# Varying an antibody Fv against a nitrite reductase subunit

The target was the small subunit of nitrite reductase (NAD(P)H) from Micrococcales.

Target sequence: MSATWIPVCTMADLEVERGRAALIEGEQLALFLLSDGSVRAVSNLDPYSGAHVLSRGIVGSRTLVDGTEAPTISSPLHKQAWDLRTGVVLETQGKDDRSIPVFPVGVDGDRILIRWKETS

Starting Fv, numbered sequentially along each chain: VH: EVQLVQSGAEVKKPGESLKISCKGSGYISSVDTFGWVRQMPGKGLEWMGLIYFTDLETEYSPSFQGQVTISADKSITTAYLQWSSLKASDTAMYYCARMGPVLTERDLSWGQGTLVTVSS VL: DIVMTQTPLSSPVTLGQPASISCRSSQSLLDVFGKTKLSWLQQRPGQPPRLLIYEASKRASGVPDRFSGSGAGTDFTLKISRVEAEDVGVYYCMQSRDDPITFGGGTKVEIK

A model of the two together, with the target as the first chain:
Amino acid sequence: MSATWIPVCTMADLEVERGRAALIEGEQLALFLLSDGSVRAVSNLDPYSGAHVLSRGIVGSRTLVDGTEAPTISSPLHKQAWDLRTGVVLETQGKDDRSIPVFPVGVDGDRILIRWKETS
Amino acid sequence: EVQLVQSGAEVKKPGESLKISCKGSGYISSVDTFGWVRQMPGKGLEWMGLIYFTDLETEYSPSFQGQVTISADKSITTAYLQWSSLKASDTAMYYCARMGPVLTERDLSWGQGTLVTVSS
Amino acid sequence: DIVMTQTPLSSPVTLGQPASISCRSSQSLLDVFGKTKLSWLQQRPGQPPRLLIYEASKRASGVPDRFSGSGAGTDFTLKISRVEAEDVGVYYCMQSRDDPITFGGGTKVEIK
Repeated sequence: MSATWIPVCTMADLEVERGRAALIEGEQLALFLLSDGSVRAVSNLDPYSGAHVLSRGIVGSRTLVDGTEAPTISSPLHKQAWDLRTGVVLETQGKDDRSIPVFPVGVDGDRILIRWKETS
Repeated sequence: EVQLVQSGAEVKKPGESLKISCKGSGYISSVDTFGWVRQMPGKGLEWMGLIYFTDLETEYSPSFQGQVTISADKSITTAYLQWSSLKASDTAMYYCARMGPVLTERDLSWGQGTLVTVSS
Repeated sequence: DIVMTQTPLSSPVTLGQPASISCRSSQSLLDVFGKTKLSWLQQRPGQPPRLLIYEASKRASGVPDRFSGSGAGTDFTLKISRVEAEDVGVYYCMQSRDDPITFGGGTKVEIK
């Protein structure tokens, strides 16, 4: 599977700590501009509810076991939370572990690009 | 115009380690991809692997996985190819290649090559 | 891995005459975004590769118009309308549709 950079929007299209949905080849992604100026992209699918809602969730942060700070996204439906850098679930609300896909983000000038890899 | 300048020719003995470099100059985007290509004496081109400058993630062709290490230092726009223990069969010309983000192949450019000779 | 097969292996041509190089891939090189991920490279004697053609038919910057690429799917052709002395070298097709990137075996163009 060959990876390709897909332009999806401009920096001006994003608001700090507010998600935006994007669609690439049938995959719905959630994009987040963070307060440090970085942009993160994850699947918009909440794996606990089956709904494409993570772009409407709450951006936060959490200190990990190694002492580093992770930016997080909490589901608007059931309050599970994921590390926006890795997609690893950090708060399960008492359920099994269900992590989410992440997508590398690049910025070229004002354009936001997603490194998208086709699935087989 | 991007220029890629590789480190100089190397003469090594089997079992020695080696790290060769490829420095980009001109405009280098954080979303650029750098790759390494082997050309054995009198033979064609073989793709070895690549590194994404966005997150330093690497991808290797199967026949080179575990045989070399690709790395980069973004602060000096330099990619590296590294062997922990050289073999005589590693004697070859090694080229670095750079691909841009949106029109990846359109911006394909090449370093001048680094000749590596491994002999007892 | 996508196998790339080039023919001929060697193409001796008379100066000023055309040359044609064929490349066949084991699978389609069309990606889901409608791009044909086939490139042609030139390697002159003692030099690094140089991009000639990308997306099957698009000339790279600075490439003379005597070079043209055509083809789709799995069959591709590079043509040199009138071979010049500076065109001596080995020509490779390269696919970037699937990982790993793979190359054809090369076609040596020489002047008779």

All structures and binding effects here were computed rather than measured, and may be mistaken.

## 1. Heavy-chain V31→K / light-chain F33→Y

The starting Fv was the first template for comparison. Its heavy-chain V31 rested against target W5, G106 and D108, and light-chain F33 against T4, I6, I24, E25 and W116. The double mutant was predicted to lose much of its affinity. No reliable pose emerged; either site may have been a poor home for a more polar group.

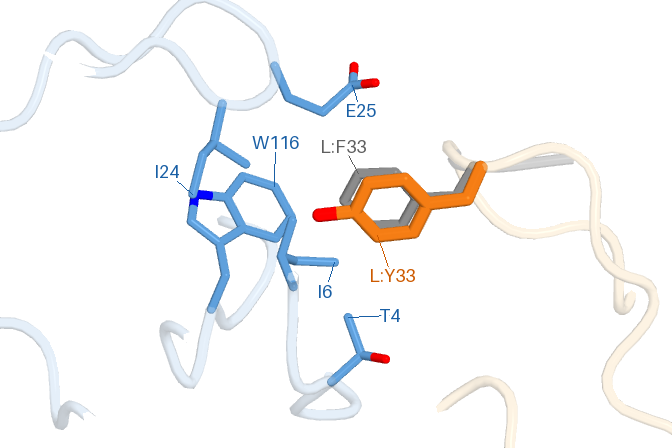
Light-chain F33→Y overlaid on the template's pose near target I6, I24 and W116, with the old side chain gray, the new one orange and target residues blue. Here and below, any dashes link polar atoms that lie close in one sampled model; the description keeps to bonds found in a majority of the models.

## 2. Heavy-chain V102→Y / light-chain D99→E

Heavy-chain V102 grazed target R111 and L113, while light-chain D99 lay against M1 and formed a salt bridge with K117. With both replacements in place, predicted binding was far worse. The pose was uncertain, but since charge was preserved, size or shape was the likelier problem.

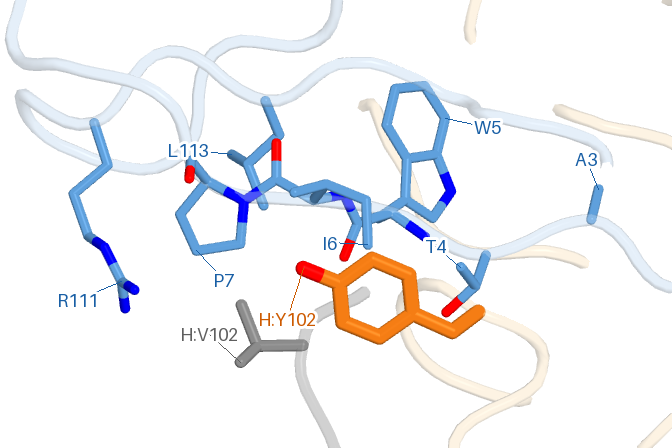
Heavy-chain V102→Y overlaid on the template's pose near target W5, P7, R111 and L113.

## 3. Light-chain D99→S

This time the aspartate beside target M1 and K117 changed alone. The model expected binding to fall sharply. It could not place the Fv reliably, perhaps because a short, neutral serine could not reproduce the carboxylate's interactions.

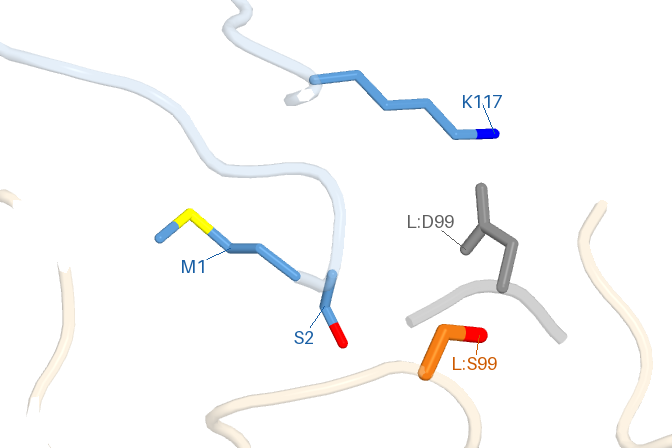
Light-chain D99→S with target M1, S2 and K117.

## 4. Heavy-chain V31→L / light-chain D99→S

The same serine was paired with leucine at heavy-chain 31, where valine met target W5, G106 and D108. This mutant lost heavily in predicted affinity and had no convincing pose. Serine alone had fared similarly, so leucine's effect stayed unknown.

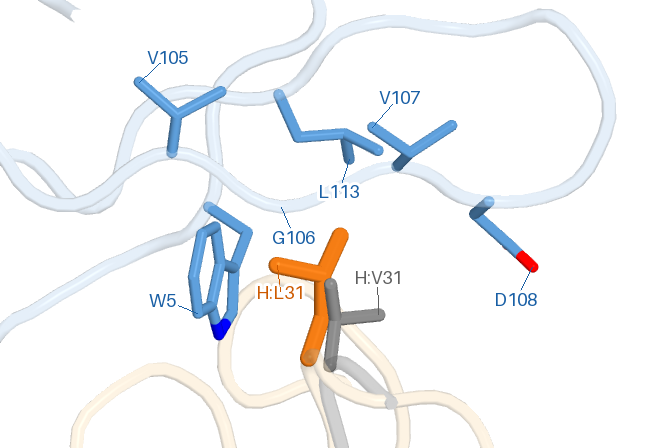
Heavy-chain V31→L overlaid on the template's pose near target W5, G106 and D108.

## 5. Heavy-chain Y27→N / T33→R

In CDR-H1, Y27 hydrogen-bonded to target D108, and T33 brushed target W5. With these replacements, the Fv was expected to bind far more weakly. Its placement was unresolved; asparagine may have fallen short of D108, or arginine may have crowded W5.

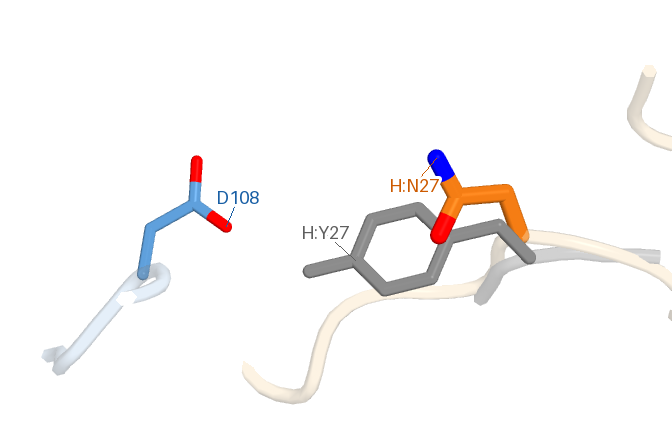
Heavy-chain Y27→N overlaid on the template's pose beside target D108.

## 6. Heavy-chain P101→F

This CDR-H3 proline made only light contact with target W5 and D108. For phenylalanine, the model expected a steep fall in binding. No dependable contacts emerged, although the large ring may have been hard to accommodate.

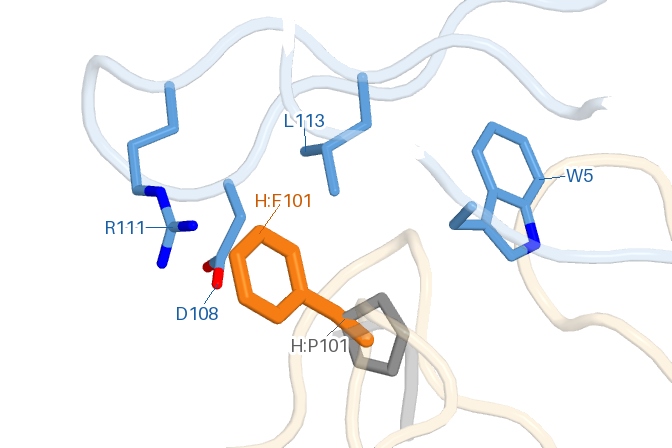
Heavy-chain P101→F with target W5, D108, R111 and L113.

## 7. Heavy-chain Y52→H

Y52, in CDR-H2, leaned against target A3 and R115. The histidine mutant lost predicted affinity, though less severely than the preceding mutants. Its pose was uncertain, but the smaller, more polar ring plausibly covered those residues less well.

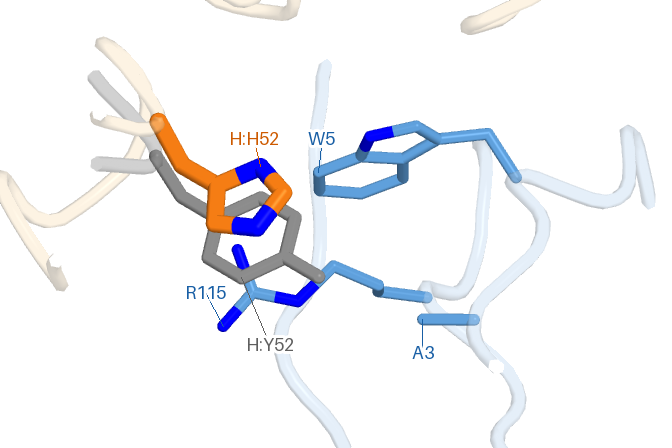
Heavy-chain Y52→H with target A3, W5 and R115.

## 8. Light-chain D31→N / S96→N

Light-chain D31 skimmed target E118, and the backbone of light-chain S96 hydrogen-bonded to target S2. With both asparagines in place, predicted binding was far better, and this mutant became the template.

Light-chain N96 hydrogen-bonded to the backbone of target M1, while light-chain N31 only grazed T4 and E118. Heavy-chain L50, P101 and V102 gained packing against target M1, L113 and P7, respectively. Removing a negative charge near E118 may have eased repulsion, and the new bond may have steadied the target's N-terminus. Neither replacement was tested alone.

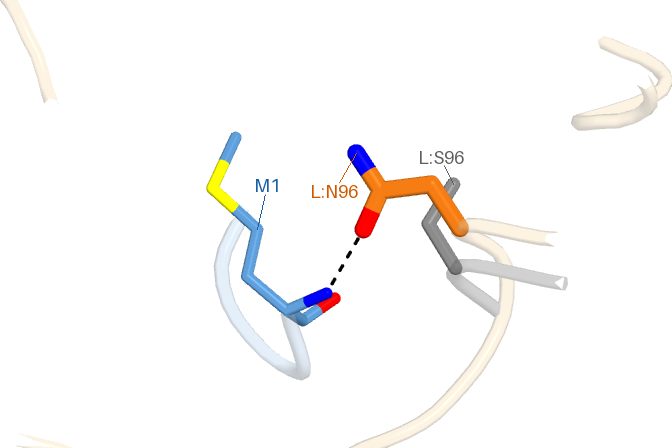
Light-chain S96→N with target M1.

## 9. Heavy-chain Y52→E / light-chain D99→L

In the new template, both residues lay against target M1, and the tyrosine also met R115. The mutant suffered a large predicted loss of affinity. It lacked a trustworthy pose, but the result fitted the earlier single replacements, which suggested that both the tyrosine ring and the aspartate mattered.

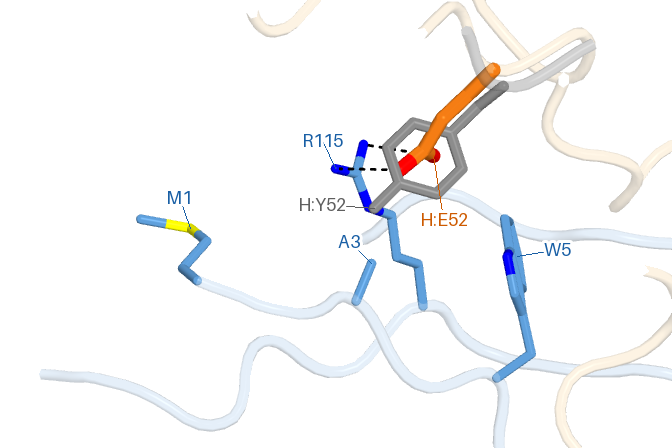
Heavy-chain Y52→E with target M1, A3, W5 and R115.

## 10. Heavy-chain T33→I / light-chain N96→D

Heavy-chain T33 lightly touched target M1 and W5, and light-chain N96 bonded to the M1 backbone. With this pair replaced, modelled binding was far worse.

The isoleucine merely brushed target A3 and W5, and the aspartate grazed S2 without keeping the M1 bond. Heavy-chain V31 gained a backbone hydrogen bond to W5, but heavy-chain V102 lost its packing against P7 and L113. Aspartate lacks asparagine's hydrogen-bond donor, a possible cause, though isoleucine could also have disturbed the fit.

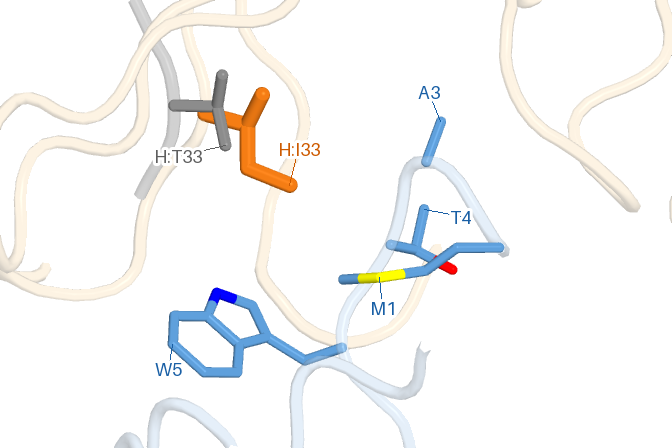
Heavy-chain T33→I with target M1, A3, T4 and W5.

## 11. Heavy-chain L50→K / P101→M

Heavy-chain L50 sat against target M1, and heavy-chain P101 against W5 and L113. The model expected binding to fall.

Lysine only skimmed target S2, while methionine kept the W5 contact without L113. Heavy-chain S29 lost a hydrogen bond to D108, and heavy-chain V102 lost its packing against P7 and L113. These losses apparently outweighed new backbone hydrogen bonds from light-chain N96 and R97 to target S2.

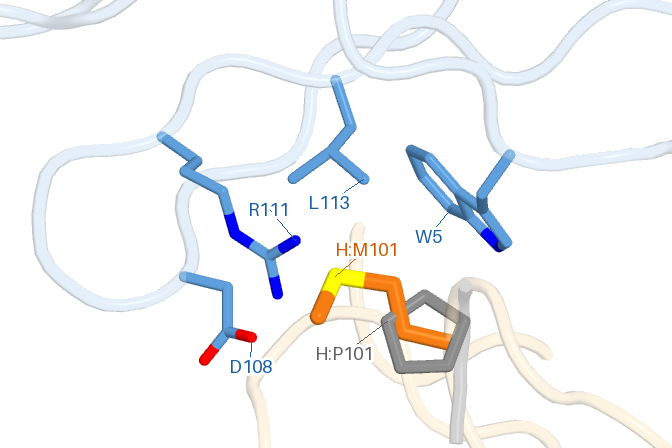
Heavy-chain P101→M with target W5, D108, R111 and L113.

## 12. Heavy-chain Y52→G / P101→D

The tyrosine covered target M1 and R115, and the proline met target W5 and L113. The mutant's computed affinity was far lower, with no settled pose. Glycine removed a packing surface and aspartate put charge beside hydrophobic residues; either could have been costly.

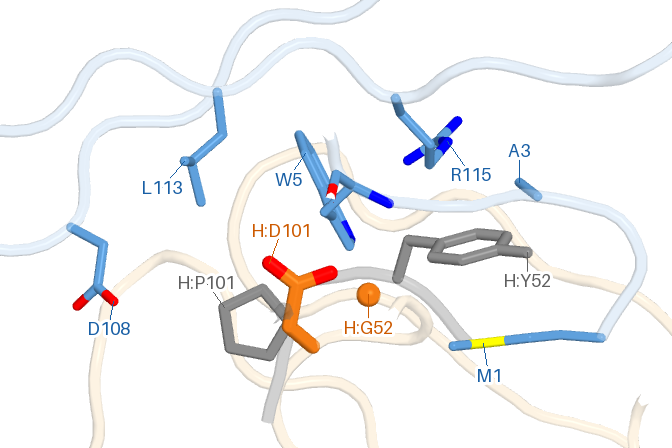
Heavy-chain Y52→G / P101→D overlaid on the template's pose near target M1, W5, L113 and R115.

## 13. Heavy-chain G100→K

G100, in CDR-H3, had no lasting contact with the target. With lysine there, the Fv was predicted to bind better, and it became the template.

K100 formed a salt bridge with target D108, which probably outweighed its closeness to the positive R111. Heavy-chain Y27 gained a hydrogen bond to the G109 backbone, heavy-chain V31 a backbone bond to W5, and heavy-chain P101 packing against M1. In exchange, that proline lost its packing against L113, heavy-chain T54 its bond to R115, and light-chain F33 its packing against T4.

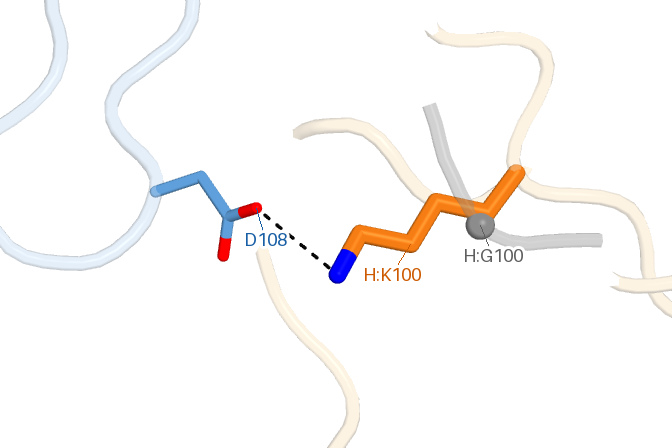
Heavy-chain G100→K with target D108.

## 14. Heavy-chain P101→N / T104→D

The proline now rested on target M1 and W5 and shared a backbone hydrogen bond with W5; the threonine had no steady partner. For this pair, the model expected binding to drop sharply. No reliable pose explained why, though added negative charge in a loop near target D108 may have been unfavorable.

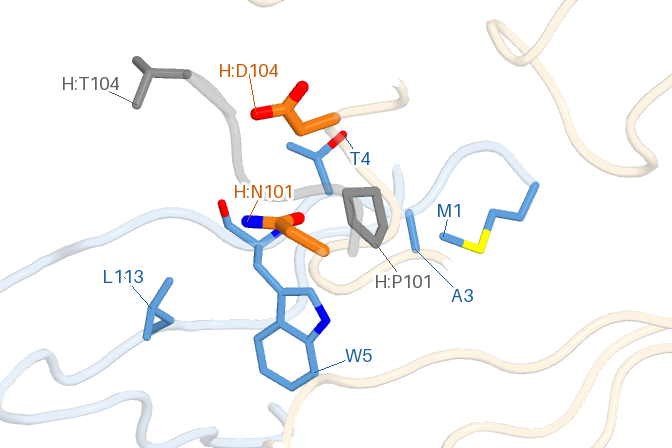
Heavy-chain P101→N / T104→D overlaid on the template's pose near target M1, A3, W5 and L113.

## 15. Heavy-chain P101→N / R106→F

The proline against target M1 and W5 again became asparagine, now alongside a replacement of heavy-chain R106, which made no persistent target contact. This mutant gained predicted affinity and became the template.

N101 kept the backbone bond with target W5 and added a hydrogen bond to the A3 backbone. Heavy-chain T54 and T104 gained hydrogen bonds to R115 and R111, respectively, and heavy-chain Y27 packed against D108, while heavy-chain L103 lost its packing against T4. F106 found no steady partner, so contacts did not explain any contribution it made.

Sharing N101 with the previous mutant cast suspicion on T104→D for that loss, but did not establish which replacement produced this gain.

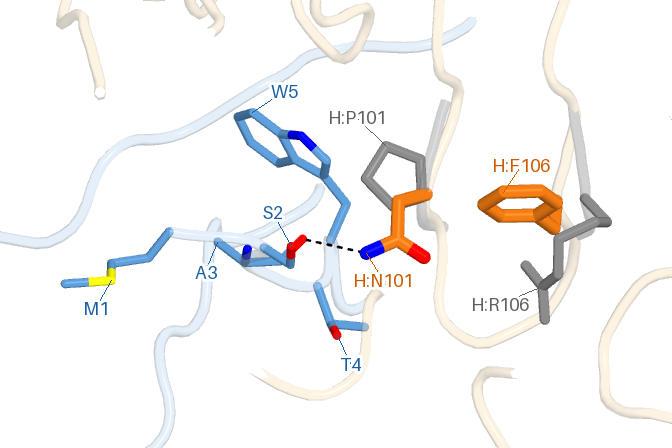
Heavy-chain P101→N / R106→F with target M1 through W5.

## What the predictions favored

Mutant 15 was the best overall, with far better predicted binding than the start and a confidently modelled interface. It carried light-chain D31→N / S96→N and heavy-chain G100→K / P101→N / R106→F.

Final sequence: VH: EVQLVQSGAEVKKPGESLKISCKGSGYISSVDTFGWVRQMPGKGLEWMGLIYFTDLETEYSPSFQGQVTISADKSITTAYLQWSSLKASDTAMYYCARMKNVLTEFDLSWGQGTLVTVSS VL: DIVMTQTPLSSPVTLGQPASISCRSSQSLLNVFGKTKLSWLQQRPGQPPRLLIYEASKRASGVPDRFSGSGAGTDFTLKISRVEAEDVGVYYCMQNRDDPITFGGGTKVEIK

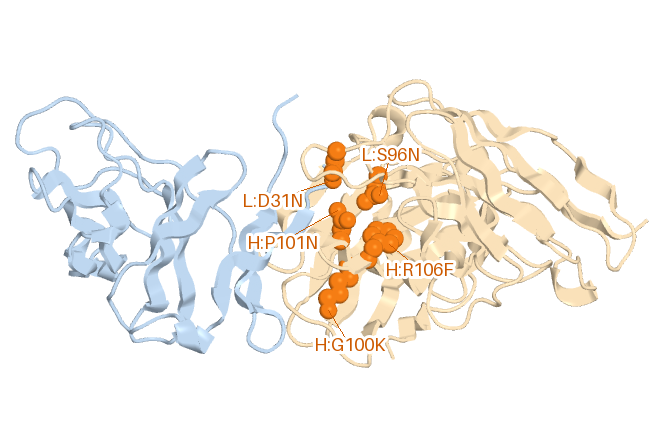
The final complex, with the target pale blue, the binder pale orange and side chains that differ from the start as orange spheres.

The predictions favored hydrophobic packing around the target's first strand. Heavy-chain V31 and V102 met W5 and L113, heavy-chain L103 and light-chain F33 covered I6, and the backbones of heavy-chain N101 and L103 paired with W5. At heavy-chain 52, beside target A3 and R115, tyrosine was preferred to histidine.

Around that core, they favored complementary charges and hydrogen bonds. Target D108 took heavy-chain K100, Y27 and S29; R111 took heavy-chain T104 and E105; R115 and K117 took the acidic heavy-chain D55, E57 and E59; and E118 took light-chain R97. The target's N-terminus suited aspartate at light-chain 99, and asparagines at light-chain 31 and 96 were favored as a pair.

The clearest things to avoid, each predicted to weaken binding alone, were serine at light-chain 99, histidine at heavy-chain 52 and phenylalanine at heavy-chain 101. Aspartate at light-chain 96 or heavy-chain 104, and larger side chains at heavy-chain 33, also looked unfavorable, but only on the evidence of double mutants.